Side-chain recognition between a minibinder and a Deferribacter DUF3783 protein

The surface covered by the binder lay across two helices of a DUF3783 domain-containing protein from Deferribacter, together with a neighbouring strand and loops. It offered patches of aliphatic and aromatic side chains bordered by charged and polar groups. The binder was a 65-residue miniprotein with three strands and a helix.

Target sequence: MRTTKILVCGMGEIEFGALCKMCEKEKFDEPVIVFEGHKDLLVKDLLKFQPDVENKKATKERMILFNDMPQQEIIRFIETYKKYGFPKPLFCVVTEHNVEWSIEYLLSHLVKEREEVERYHRMRQKR

Starting binder sequence: EIFFSRQDYNIKGKPLIIRFGVDDDGNYFFAIIDPSKPKPEEIKVFISKKEGDKIFDKTYELFYR

In the starting complex, binder residues I2, F4, V22, Y28 and F56 gathered around target Y120. The binder helix ran from salt bridges with target R124 to nonpolar contacts with target I75 and I78. All structures and changes in binding were computed, and none came from experiment. Each mutant was compared with the parent sequence, meaning the best design up to that point. Residues below belong to the binder unless assigned to the target.

The mutant R6G/Q7M altered the first strand, where R6 had rested on target T95 and Q7 on target Q71. It came out behind in the prediction. M7 kept the glutamine's contact, whereas G6 only grazed target C92 and V93. Glycine both removes a side chain and tends to loosen a strand, which may explain the loss.

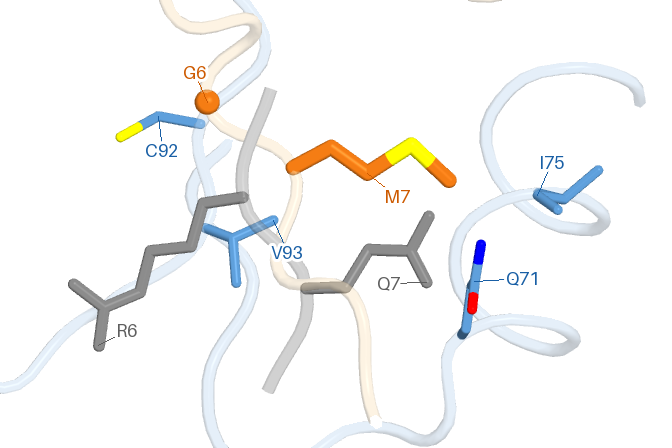
R6G/Q7M near target Q71, I75, C92 and V93, with the old binder overlaid on the new pose, old side chains in gray, new ones in orange and target residues in blue. Dashes in these pictures mark polar contacts in a single prediction; only those that persist from model to model count as bonds in the text.

Y64H/R65I changed the C-terminus. Y64 had lain against target R114 and V117, its backbone hydrogen-bonded to target K88, while R65 made only marginal contact. The pair was predicted to be deleterious. H64 retained just the contact with target V117, and I65 remained peripheral, suggesting that the smaller ring covered this patch less well.

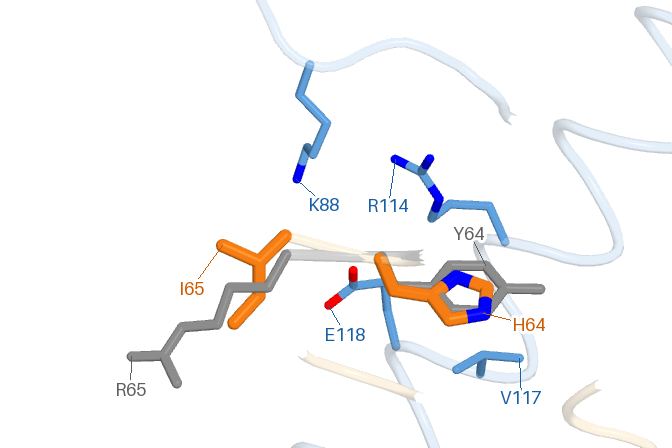
Y64H/R65I beside target K88, R114, V117 and E118.

K49E/Y64W replaced the same tyrosine, along with a lysine that had no stable target contact. The result was predicted to be neutral, and the parent sequence was retained. W64 preserved the tyrosine's contacts and reached target E113, while E49 and D53 formed salt bridges with target R127. Exposed ion pairs often gain little over hydration, which may be why these additions brought no advantage.

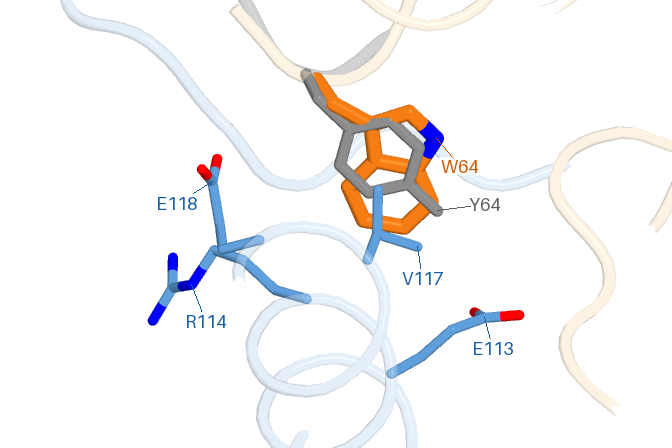
Y64W beside target E113, R114, V117 and E118.

In Y28F/F56L, the edits removed a hydroxyl from a tyrosine hydrogen-bonded to target Y120, and a ring that had contacted target Y120, H121 and R124. The mutant was expected to reduce affinity sharply. Its position on the target could not be modelled reliably. Either edit might have disrupted the aromatic cluster.

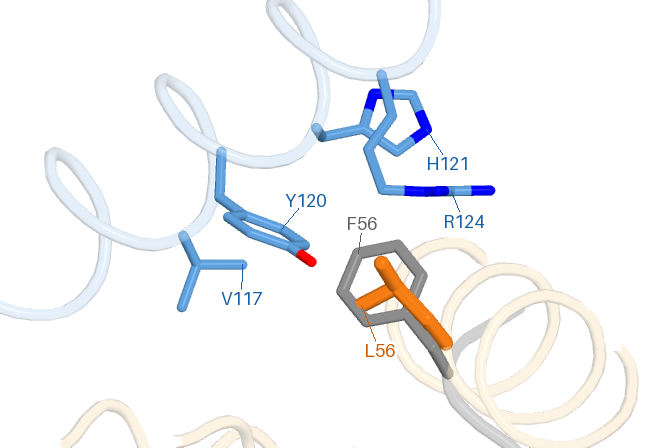
F56L with target V117, Y120, H121 and R124.

F56Y/F63P added a hydroxyl to that same phenylalanine and replaced F63, which had leaned on target I78. It fell far behind in the prediction, with no dependable binding geometry. Proline lacks the amide hydrogen that helices use and was a plausible cause, although the tyrosine's effect could not be separated.

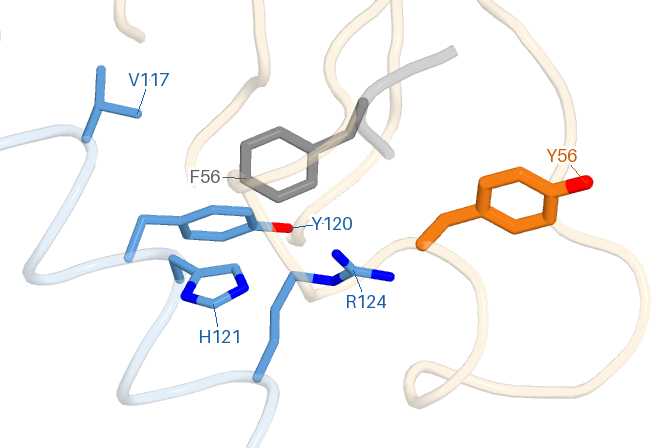
F56Y, overlaid on the earlier design's pose, with target V117, Y120, H121 and R124.

Y28M/R65W exchanged the tyrosine bonded to target Y120 and the terminal arginine that skimmed target K82 and K88. The combination was predicted to be strongly deleterious. The new contacts were uncertain, but methionine could supply neither the ring nor the hydroxyl of Y28, and the bulky tryptophan may have added to the cost.

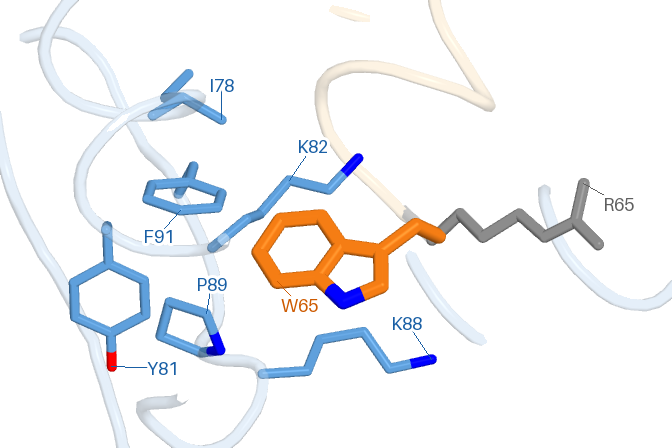
R65W among target I78, Y81, K82, K88, P89 and F91.

Y60R/E61D acted on the binder helix. Y60 had covered target V117, E118 and H121 and hydrogen-bonded to the glutamate, while the E61 backbone bonded to target K82. A large reduction in affinity was expected, and no trustworthy complex emerged. A flexible arginine may replace a flat ring poorly even beside an acid, and aspartate favors helices less than glutamate does.

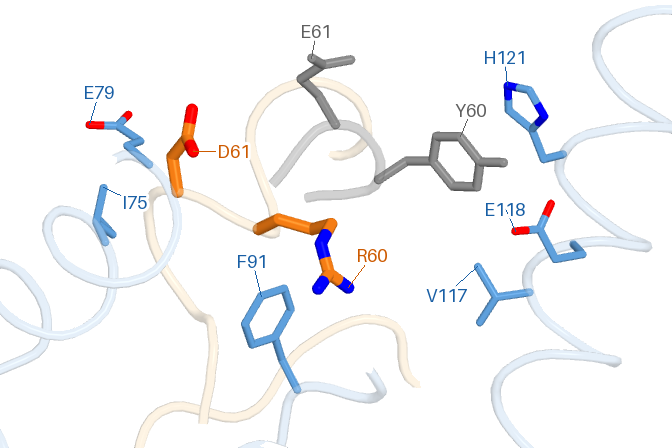
Y60R/E61D, overlaid on the earlier design's pose, with target I75, E79, F91, V117, E118 and H121.

I33T/F63Y combined an edit at a strand position lacking persistent target contact with one at the ring against target I78. It was predicted to be beneficial and became the parent sequence. Y63 kept the nonpolar contact and added a hydrogen bond to target Q71, while T33 still had no steady partner. The tyrosine hydroxyl was the likelier contributor, though it was not tested alone.

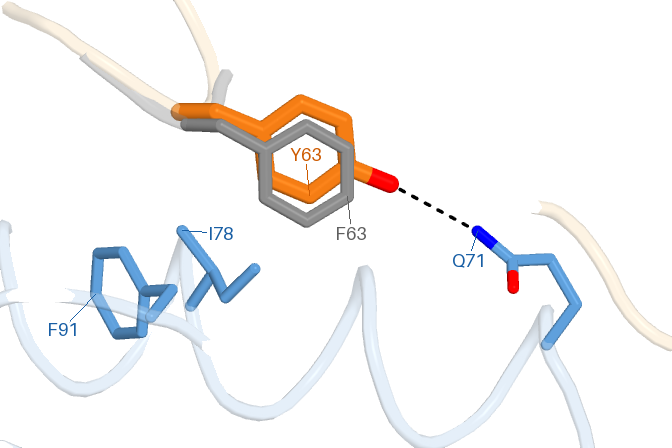
F63Y beside target Q71, I78 and F91.

Y28K/Y60E put charges in place of two tyrosines. In the new parent sequence, Y28 hydrogen-bonded to target Y120 and R124, and Y60 to target E118. This mutant came out far behind in the prediction and could not be placed with confidence. Besides losing both rings, it would probably have set lysine near the target arginine and glutamate near the target glutamate, inviting repulsion.

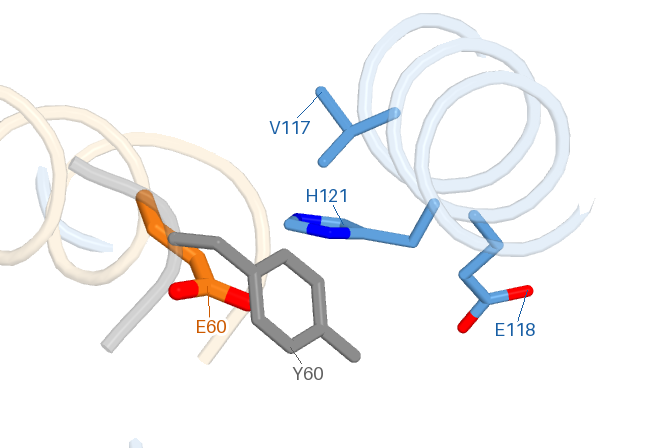
Y60E with target V117, E118 and H121.

F4I/F56L made two aromatic residues aliphatic, F4 having touched target V117 and Y120, and F56 target Y120, H121 and R124. The edits were expected to reduce affinity greatly. The bound arrangement was again unresolved. Hydrophobicity alone seemed insufficient at one or both positions, perhaps because smaller branched side chains cannot match the reach of a ring.

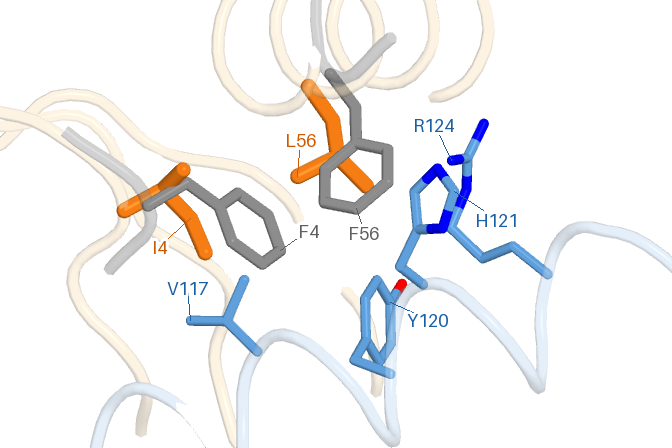
F4I/F56L with target V117, Y120, H121 and R124.

F4I/Q7N paired the same edit at F4 with a shortening of the glutamine that lay against target Q71. It was predicted to be deleterious. N7 hydrogen-bonded to target Q71, but I4 scarcely reached target V117, and both I4 and I2 were out of contact with target Y120. The polar gain apparently did not repay the lost packing.

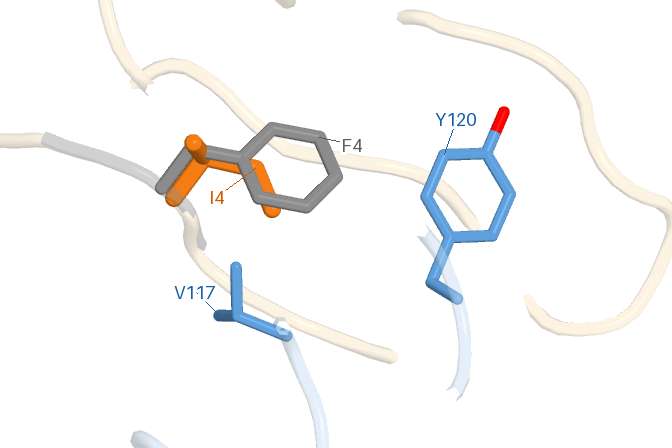
F4I beside target V117 and Y120.

Q7Y/L62V enlarged the residue facing target Q71 and shortened the leucine on target I78. The prediction put it far behind. Both new residues kept those partners, but I2 and V22 lost contact with target Y120, and Y28 lost its bond to target R124. Valine's low helix propensity or the bulk of Y7 may have shifted the binder.

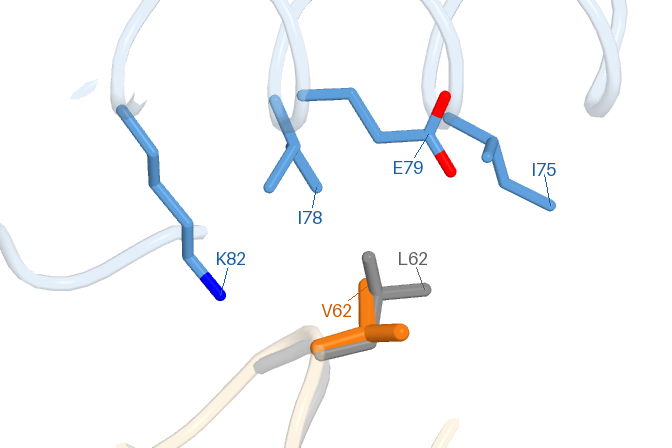
L62V with target I75, I78, E79 and K82.

I2F/E61L changed an isoleucine lying on target E116 and Y120 and the glutamate whose backbone bonded to target K82. It was predicted to be highly deleterious. The model was too uncertain for contacts to explain the result. Crowding near target Y120 and loss of a negative charge near the target lysine were both possible.

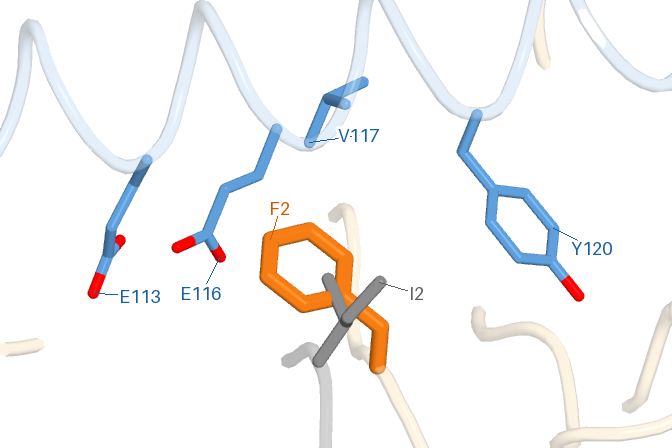
I2F with target E113, E116, V117 and Y120.

Q7M/R65N replaced the glutamine against target Q71 and the arginine at the fringe of target K82 and K88. It was expected to enhance affinity, and both edits were carried forward. M7 and N65 had the same partners as their predecessors, so the contacts did not explain the gain. Because Q7M had also been part of R6G/Q7M, the result pointed toward glycine as the liability in that mutant.

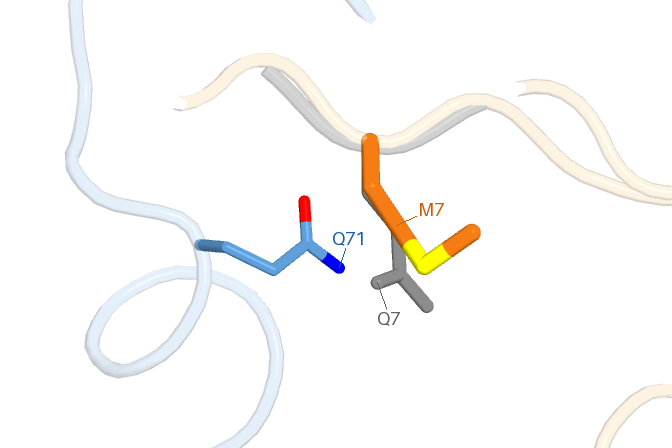
Q7M beside target Q71.

D8N/I17T altered two residues at the margin of the interface, where D8 had brushed target Q71 and I17 target E96. The mutant came out ahead in the prediction and became the parent sequence. N8 hydrogen-bonded to the backbone of target V94, and T17 settled against target T95 and E96, bonding to the latter. T33, introduced earlier, now also bonded to target E96, while R6 moved its salt bridge from that residue to target E113. Small, neutral hydrogen-bond donors appeared to suit this loop's exposed backbone and carboxylate.

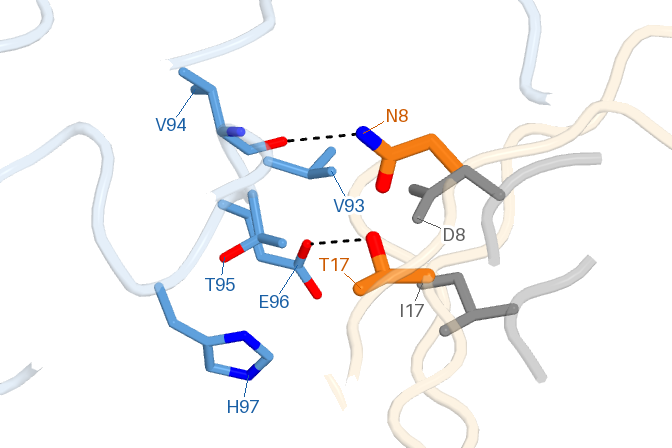
D8N/I17T along target V93, V94, T95, E96 and H97.

T17I/T33I returned both threonines bonded to target E96 to isoleucine. The reversal was predicted to be deleterious. The isoleucines made only glancing contact with the loop, and N8 left target V94 for target M69 and Q71. Since both side-chain types are beta-branched and suit strands, the missing hydroxyls were the probable cause.

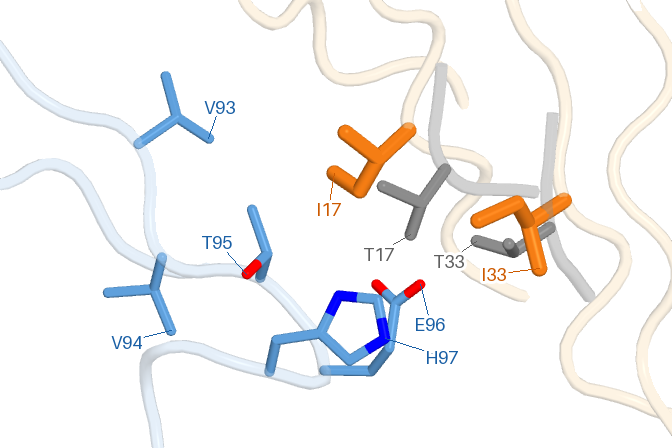
T17I/T33I along target V93, V94, T95, E96 and H97.

F4I/M7F removed the ring that contacted target V117 and Y120 and placed one at the position facing target Q71. Affinity was expected to fall substantially. F7 kept the methionine's partner, but I4 hardly met target V117, and I2 again lost target Y120. Every mutant containing F4I had fallen behind, which implicated that edit without isolating it.

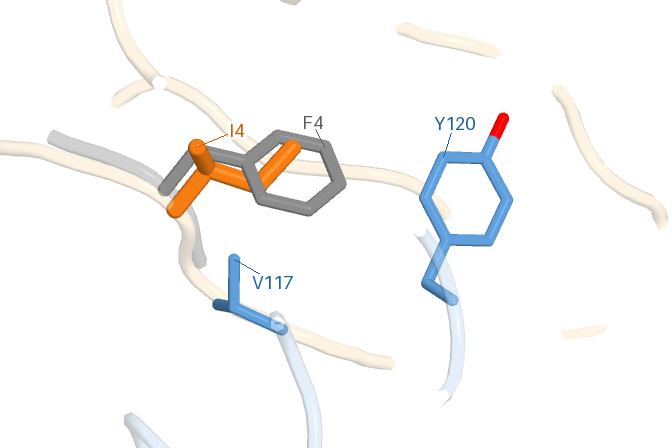
F4I with target V117 and Y120.

M7F/T17I changed the methionine on target Q71 and the threonine engaged with target T95 and E96. It came out far behind in the prediction. F7 still met target Q71, but I17 touched only target T95, N8 lost its bond to target V94, and P35 parted from target E96. The polar network seemed to depend on T17, although F7 may have carried a cost of its own.

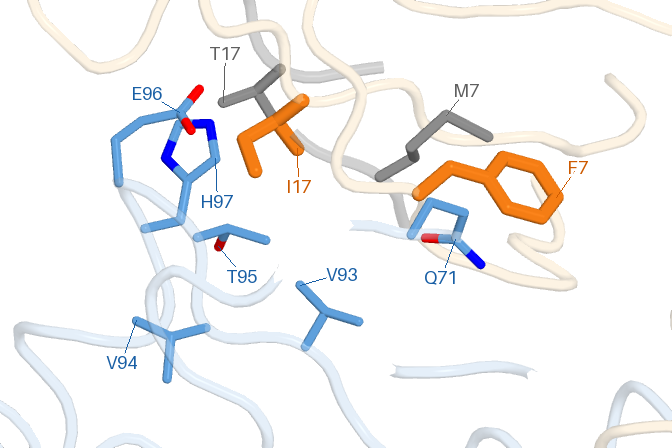
M7F/T17I with target Q71, V93, V94, T95, E96 and H97.

P35D/L62W replaced a loop proline resting on target E96 and the leucine against target I75 and I78. The pair was predicted to be strongly deleterious. W62 kept the leucine's contacts and extended to target E79, but D35 had no lasting partner, I2 lost target E116 and V117, and R6 lost its salt bridge to target E113. Repulsion between D35 and target E96, or displacement by the large indole, could have been responsible.

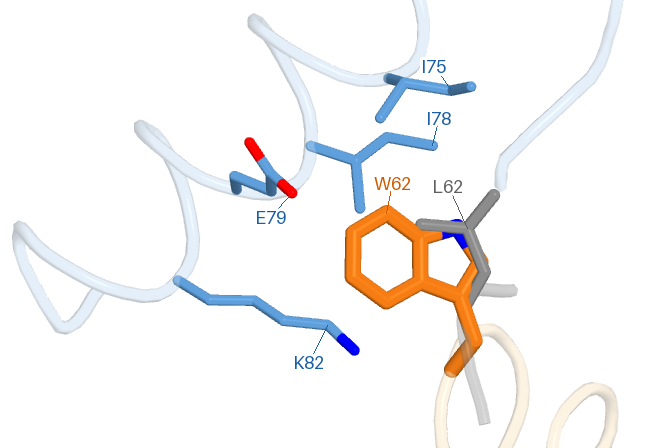
L62W beside target I75, I78, E79 and K82.

The best design overall was the one obtained with D8N/I17T. It carried Q7M/D8N/I17T/I33T/F63Y/R65N relative to the start, came out far ahead of the starting binder in the prediction, and had a confidently modelled interface.

Final binder sequence: EIFFSRMNYNIKGKPLTIRFGVDDDGNYFFAITDPSKPKPEEIKVFISKKEGDKIFDKTYELYYN

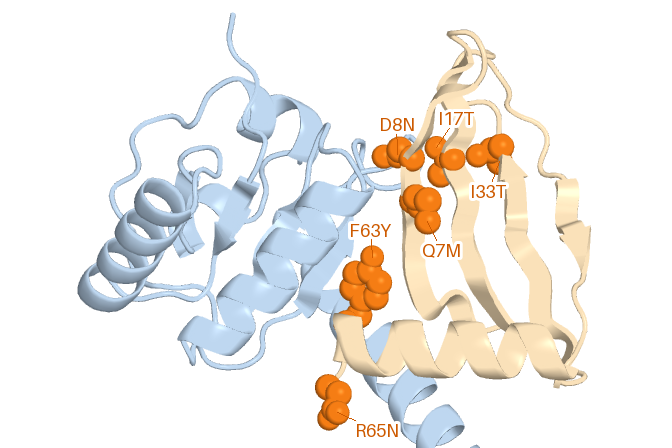
The whole final complex, with the target in pale blue, the binder in pale orange and side chains that differ from the start as orange spheres.

The predictions favored a binder that kept aromatic side chains against the target helix bearing V117, Y120 and H121. These were phenylalanines at binder positions 4 and 56 and hydrogen-bonding tyrosines at 28 and 60, supported by I2 and V22, with D53 and D57 pairing with target R124. A large ring, tyrosine or tryptophan, suited position 64. Against the other target helix, they favored leucine at 62 and a tyrosine at 63 that could both cover target I78 and bond to target Q71, with methionine accepted at 7. Along the target loop from V94 to E96, they favored asparagine at 8 and threonines at 17 and 33, with R6 and P35 retained.

Because edits came in pairs, individual liabilities remained inferences. The predictions disfavored mutants that shrank or charged the central aromatic residues, put glycine in the first strand or proline in the helix, resized L62, placed a ring at position 7, or faced target E96 with an acid or with isoleucine in place of threonine.